The target is an L,D-TPase catalytic domain-containing protein from Alphaproteobacteria.

Target sequence: MLTEDAAMATNVSSLFYASVLAAASTVAVWFQTSTSSAATEIASHILVDKSDRRLSLMQGQTILATFPIALGGAPEGHKSEEGDQRTPEGRYRIDWRNDKSAYHLSLHISYPDAADIARAEASGKNPGGMIMIHGQRNYLGWLAYLTQRFDWTDGCIAVTNADMDIIWNSVPDGTPIEITP

Starting minibinder sequence: MRRRYSPYDYAYFIRRYRRYARRYGFPLSEYNLYRFLRALSARYRLPLTPADIENMYYYYRFERRA

Here is the predicted structure of the unmutated complex.
Amino acid sequence: MLTEDAAMATNVSSLFYASVLAAASTVAVWFQTSTSSAATEIASHILVDKSDRRLSLMQGQTILATFPIALGGAPEGHKSEEGDQRTPEGRYRIDWRNDKSAYHLSLHISYPDAADIARAEASGKNPGGMIMIHGQRNYLGWLAYLTQRFDWTDGCIAVTNADMDIIWNSVPDGTPIEITP
Amino acid sequence: MRRRYSPYDYAYFIRRYRRYARRYGFPLSEYNLYRFLRALSARYRLPLTPADIENMYYYYRFERRA
Repeated sequence: MLTEDAAMATNVSSLFYASVLAAASTVAVWFQTSTSSAATEIASHILVDKSDRRLSLMQGQTILATFPIALGGAPEGHKSEEGDQRTPEGRYRIDWRNDKSAYHLSLHISYPDAADIARAEASGKNPGGMIMIHGQRNYLGWLAYLTQRFDWTDGCIAVTNADMDIIWNSVPDGTPIEITP
Repeated sequence: MRRRYSPYDYAYFIRRYRRYARRYGFPLSEYNLYRFLRALSARYRLPLTPADIENMYYYYRFERRA
């Protein structure tokens, strides 16, 4: 029993060591053969510019894509309470998602954070929540050419269903998002 | 096999929330609904995901506006 465990541990260490040395020799072959992947480009972070009504998918400093967005009906200022129709400002993350959303697809933005909660409660208010990036209301996606001319949400960030499909495929859970005025 | 919730289930949970809010004198709000559903899921180990709660949340919002 102990000799098998020691041999397995030794074998694992040898395999890692051999892999490192072999990788130096075979890395060029692997780089040469890793081609033709039709992988969707993955964003490293999302930038939302509220004043320009733009959402950009970023990979480092490179813009992968930019989409027009609609905001909450009171689009100026950081969200401070439930019902204020403001879209949050600041740094958040995409923390979960819903492929069965009433709005086609949704990515949840991690509003409210602890600071948001503390500020709202200091004023005797609820901070709100359920701030998403999402598409159009189900069965109404064909109206996007009209709806997207207005800031029609209760604070969410809305796009066309086609744009939401691209965002969905490019943004994993955990992706940072920065929302600026 | 994960439980799938229907609009009938959404209505059931919304009725439970309203009864709870009336009983304890809490204001009805979307934030309190979210907190209620999270607490209910944790206490009874219900398989409610955040996505399920989003769907119940929008059902509640649409019902209020209808």

All structures and outcomes here are computed predictions, and none has been tested by experiment.

The first mutant changes R to M at position 65, in the binder's third helix, and the calculation puts it about level with the starting design, which remains the baseline. Neither side chain keeps a steady contact with the target, which may be why removing the charge matters so little.

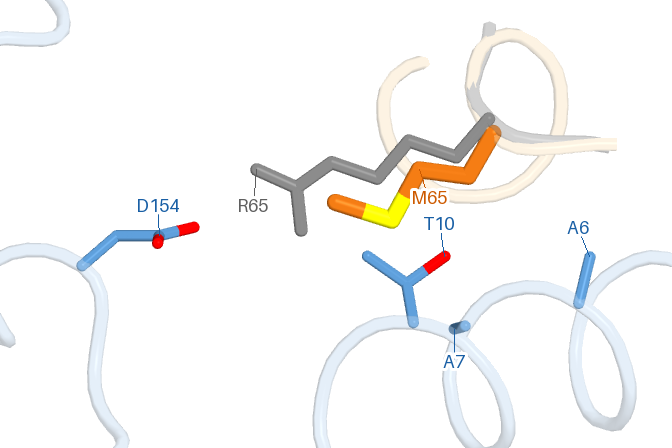
R to M at position 65, with the old binder overlaid on the new pose, showing the old side chain in gray, the new one in orange, and target A6, A7, T10 and D154 in blue. Dashes in these pictures mark polar contacts in a single prediction; a bond that most other predictions lack is treated as absent in the text.

Changing A to V at position 51, also in helix 3, is disfavored by the calculation. The alanine rests against target N98, whereas the valine mutant cannot be placed reliably on the target. A branched side chain may be too bulky here, and valine also suits a helix less well.

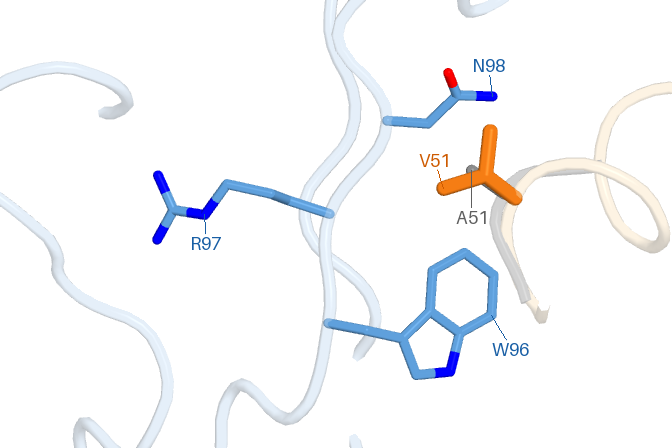
A to V at position 51, beside target W96, R97 and N98.

The calculation disfavors E to L at position 54, a turn further along. The glutamate lies against target W96, N98 and M132 and hydrogen bonds to N98, S101 and S106. With leucine, no dependable pose emerges, plausibly because a hydrocarbon side chain cannot replace those hydrogen bonds.

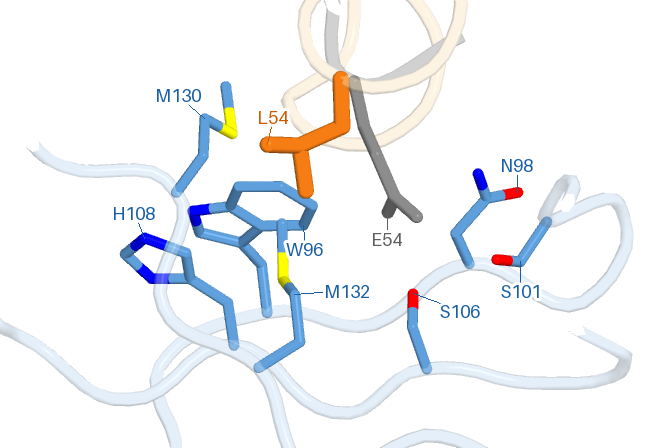
E to L at position 54, overlaid on the baseline pose among target W96, N98, S101, S106 and M132.

With A to G at position 51, the calculation shows no real preference, and the baseline keeps its alanine. Packing against target N98 gives way to a backbone hydrogen bond with the same residue. Binder E54 gains contact with target M130 and binder N55 bonds to the backbone of target K100, while binder Y58 leaves target A102. Together with the valine result, this suggests that position 51 needs to be small.

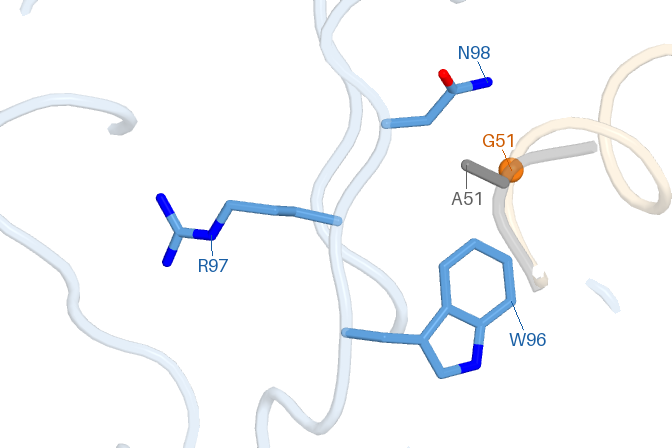
A to G at position 51, beside target W96, R97 and N98.

A mutant carrying E to H at position 54 is disfavored, and its placement on the target is uncertain. Histidine can form hydrogen bonds, but its ring probably cannot reproduce the way the carboxylate meets target N98, S101 and S106. Polarity alone seems insufficient.

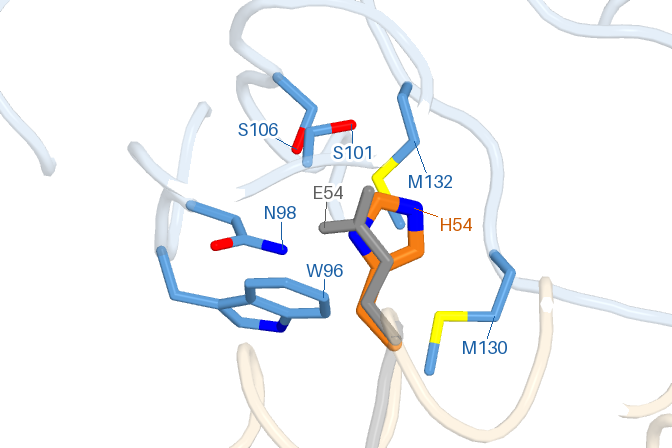
E to H at position 54, overlaid on the baseline pose near target W96, N98, S101 and S106.

Next comes Y to Q at position 57 in helix 3, which the calculation disfavors. The tyrosine leans on target M130, and the mutant has no well-defined pose. Methionine often packs well against aromatic rings, and a flexible, polar glutamine likely offers a poorer surface.

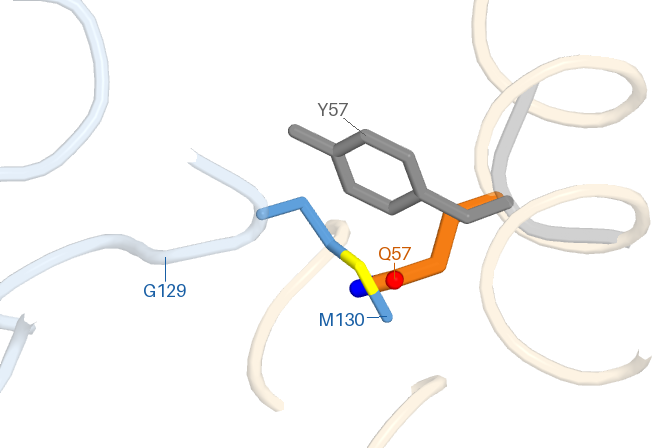
Y to Q at position 57, overlaid on the baseline pose beside target G129 and M130.

In helix 2, Y to L at position 31 is disfavored by the calculation. The tyrosine covers the target loop at N126, P127 and G128, while its backbone hydrogen bonds to target E82. Leucine leaves the binder's placement unresolved, perhaps because a flat ring fits this proline and glycine surface better than a branched chain.

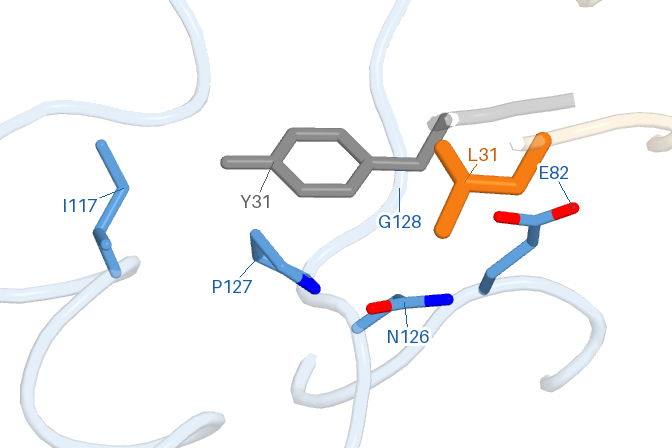
Y to L at position 31, overlaid on the baseline pose with target E82, N126, P127 and G128.

Changing Y to V at position 34, also in helix 2, is strongly favored by the calculation, and this mutant becomes the baseline. Both side chains touch target M130. Elsewhere, binder A51 gains a backbone hydrogen bond to target N98, and binder S29 loses its hydrogen bond to target N126. The smaller residue may let the helices settle more comfortably around M130. The contacts do not explain the size of the gain, however, since the glycine mutant also made a backbone bond to N98 without benefit.

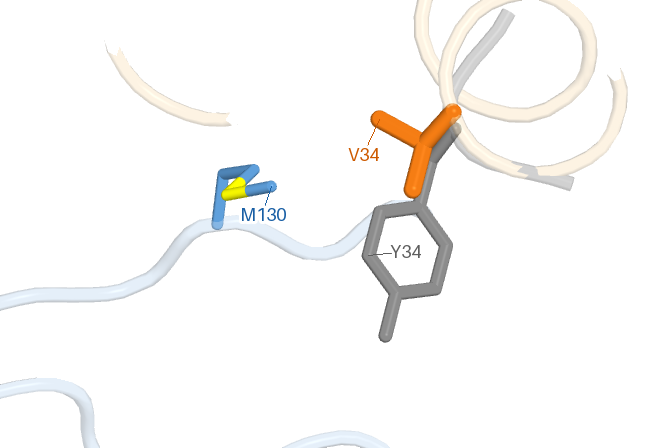
Y to V at position 34, beside target M130.

Against this new baseline, F to M at position 62 in helix 3 is disfavored. The phenylalanine sits against target A102, Y103 and R137, whereas methionine only grazes R137. Binder E54 picks up target M130, but packing is lost between binder E30 and target E82 and between binder Y58 and target A102. The broad ring appears to fill this patch better than a slender chain.

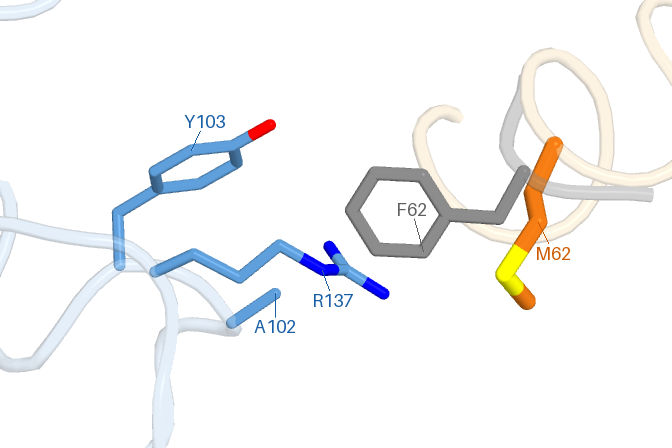
F to M at position 62, with target A102, Y103 and R137.

Combining R to E at position 2, in the binder's opening loop, with F to I at position 62 gives a mutant that the calculation strongly disfavors. Position 2 goes from no stable contact to brushing target K100, while isoleucine keeps none of the phenylalanine's contacts. Binder Y58 again leaves target A102. Binder R3, S29 and E54 gain contacts with target K100, N126 and M130, respectively, and binder R4 moves away from the like charge of K100. Losing the ring is a plausible cause, though the two effects cannot be separated.

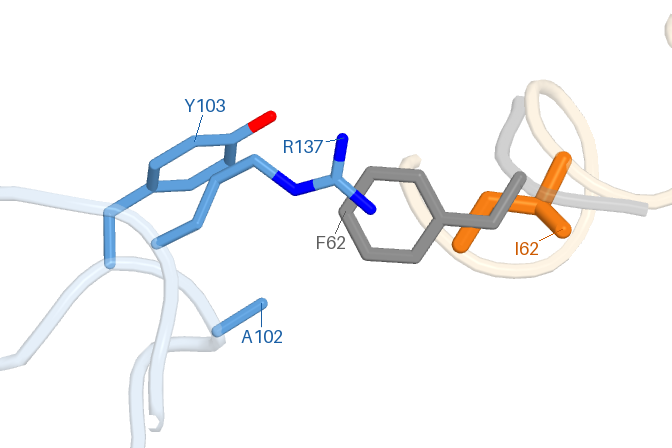
F to I at position 62, with target A102, Y103 and R137.

The pairing of E to A at position 54 with R to M at position 61, both in helix 3, is heavily disfavored and yields no trustworthy pose. Alanine cannot make the glutamate's side-chain hydrogen bonds, and methionine cannot make the arginine's salt bridge to target D154. Since other mutations at position 54 are harmful alone, this result does not establish how much R61 matters.

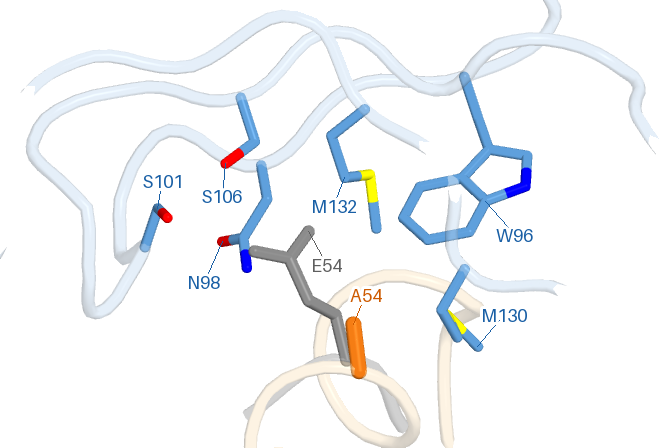
E to A at position 54, among target W96, N98, S101, S106 and M132.

The calculation disfavors Y to Q at position 31. Glutamine keeps the backbone bond to target E82 and the contact with G128, but trades target N126 and P127 for packing against E82 and G129 and a hydrogen bond to the G129 backbone. Binder E30 loses its contacts with target E82, which now bonds to binder S29, and binder I53 meets target M130. As with leucine, the likely cost is the loss of a ring across the loop, which the new polar contacts apparently do not offset.

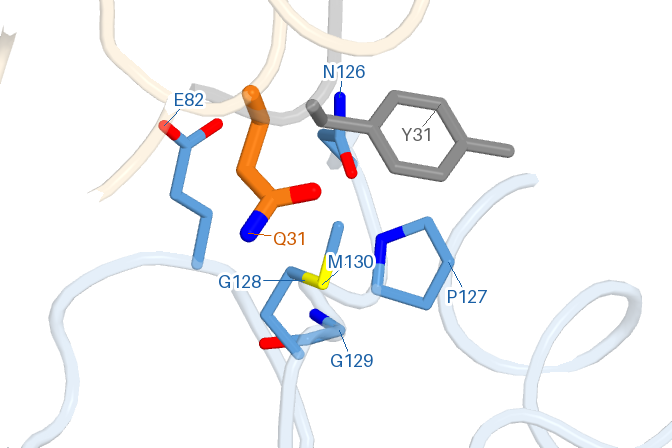
Y to Q at position 31, with target E82 and N126 through M130.

Replacing R with Y at position 4, in the opening loop, is neither favored nor disfavored, so the arginine stays. It sits near the similarly charged target K100, and tyrosine packs against that lysine instead. The exchange looks helpful, but this contact may be too peripheral to count.

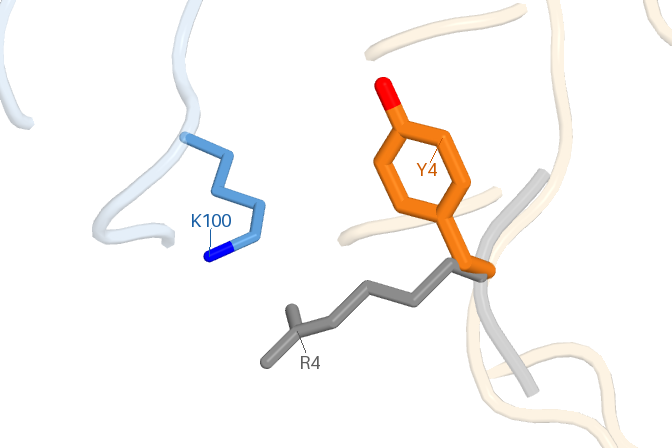
R to Y at position 4, beside target K100.

The mutation E to I at position 54 is strongly disfavored by the calculation, and no reliable complex is predicted. Like leucine, isoleucine offers nonpolar bulk for target W96 and M132 but no side-chain partner for the polar groups of N98, S101 and S106. This again points to a need for the carboxylate.

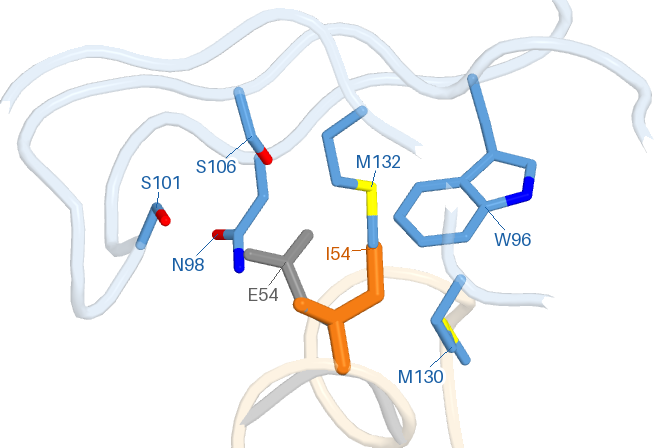
E to I at position 54, overlaid on the baseline pose among target W96, N98, S101, S106 and M132.

When E to M at position 30, in helix 2, accompanies E to H at position 54, the mutant is strongly disfavored and its pose is uncertain. Methionine removes a negative charge beside target E82, while histidine replaces the glutamate that bonds to target N98, S101 and S106. Histidine was already disfavored alone, making it the likelier cause.

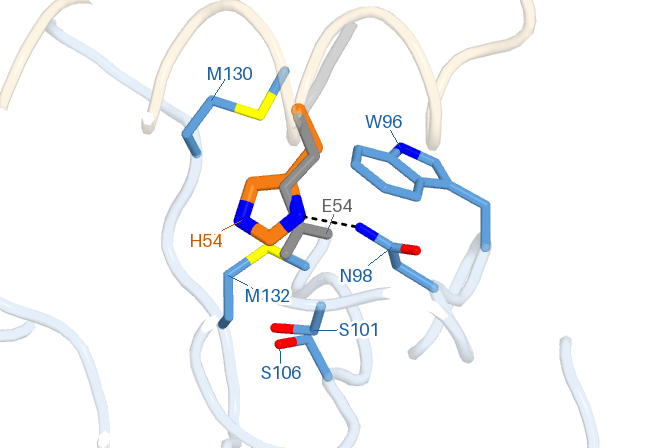
E to H at position 54, with target W96, N98, S101, S106 and M130.

Changing S to A at position 29, in the loop before helix 2, is sharply disfavored. The serine makes only glancing contact with target E82 and N126 in the baseline, yet the alanine mutant finds no settled placement. Those contacts do not explain the result, though the hydroxyl might cap and stabilize the start of helix 2.

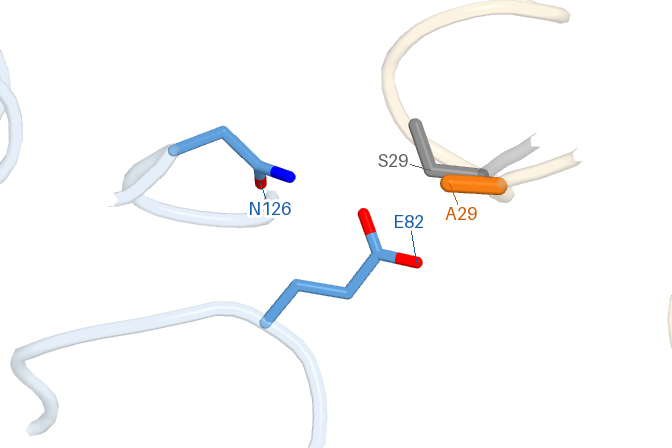
S to A at position 29, overlaid on the baseline pose near target E82 and N126.

The calculation is essentially indifferent to R to K at position 2, and the baseline is unchanged. The positive charge is preserved, and neither residue holds a lasting contact with the target.

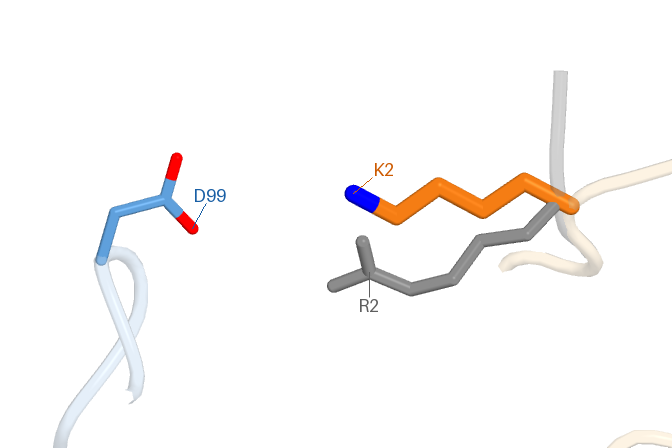
R to K at position 2, shown with target D99.

Together, E to M at position 30 and Y to E at position 58, in helices 2 and 3, are favored by the calculation, and both enter the baseline. Methionine keeps the backbone hydrogen bond and packing with target E82 without the like charge. At position 58, tyrosine touched target A102 and Y103, while glutamate touches only Y103. Binder R61 gains a hydrogen bond to target Y103 and stops packing against D154, though their salt bridge remains. Binder E54 gains target M130, and binder F62 loses target A102. Relief of repulsion and a repositioned R61 could both contribute, but neither mutation is tested alone.

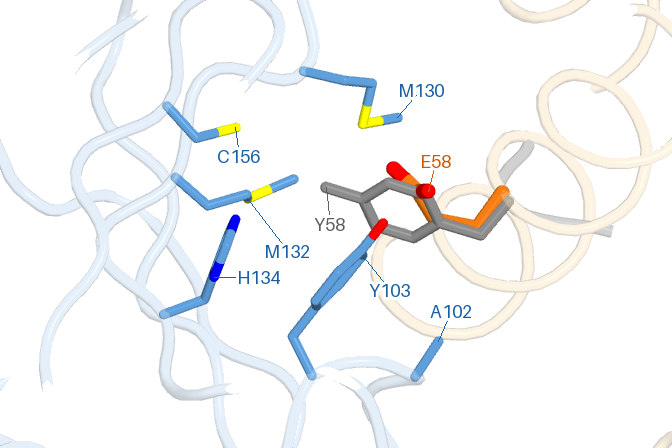
Y to E at position 58, with target A102, Y103, M130, M132, H134 and C156.

The best design overall carries E to M at position 30, Y to V at position 34 and Y to E at position 58. The calculation strongly favors it over the start and predicts its interface with confidence.

Final sequence: MRRRYSPYDYAYFIRRYRRYARRYGFPLSMYNLVRFLRALSARYRLPLTPADIENMYEYYRFERRA

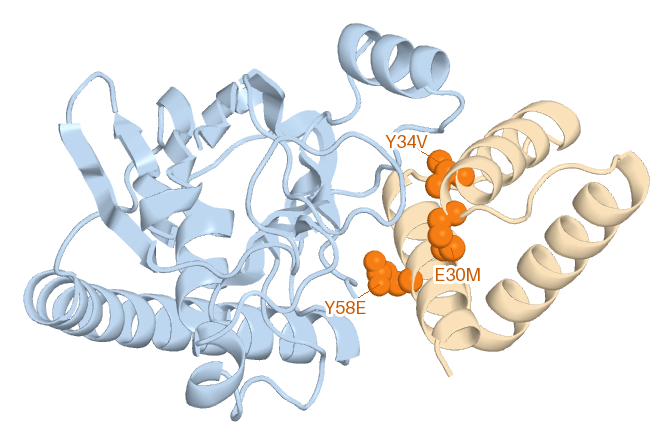
The whole final complex, with the target in pale blue, the binder in pale orange and the side chains that differ from the start as orange spheres.

The predictions favor a binder built around E54, which packs against the target's strand residues W96, N98 and M132 and hydrogen bonds to N98, S101 and S106. They also favor aromatic rings on the binder: Y31 on the target's N126 to G128 loop, Y57 on target M130 and F62 against target R137. Compact side chains suit other binder positions, with valine at 34 beside target M130, alanine or glycine at 51 beside target N98, and serine at 29.

Binder M30 and E58 are supported as a pair, facing target E82 and Y103. Binder R61 and R65 form salt bridges with target D154 in the final model, although their individual value is unproven, and positions 2 and 4 tolerate the single mutations tried. The predictions argue against nonpolar residues or histidine at 54, added bulk at 51, alanine at 29, and giving up the rings at 31, 57 or 62.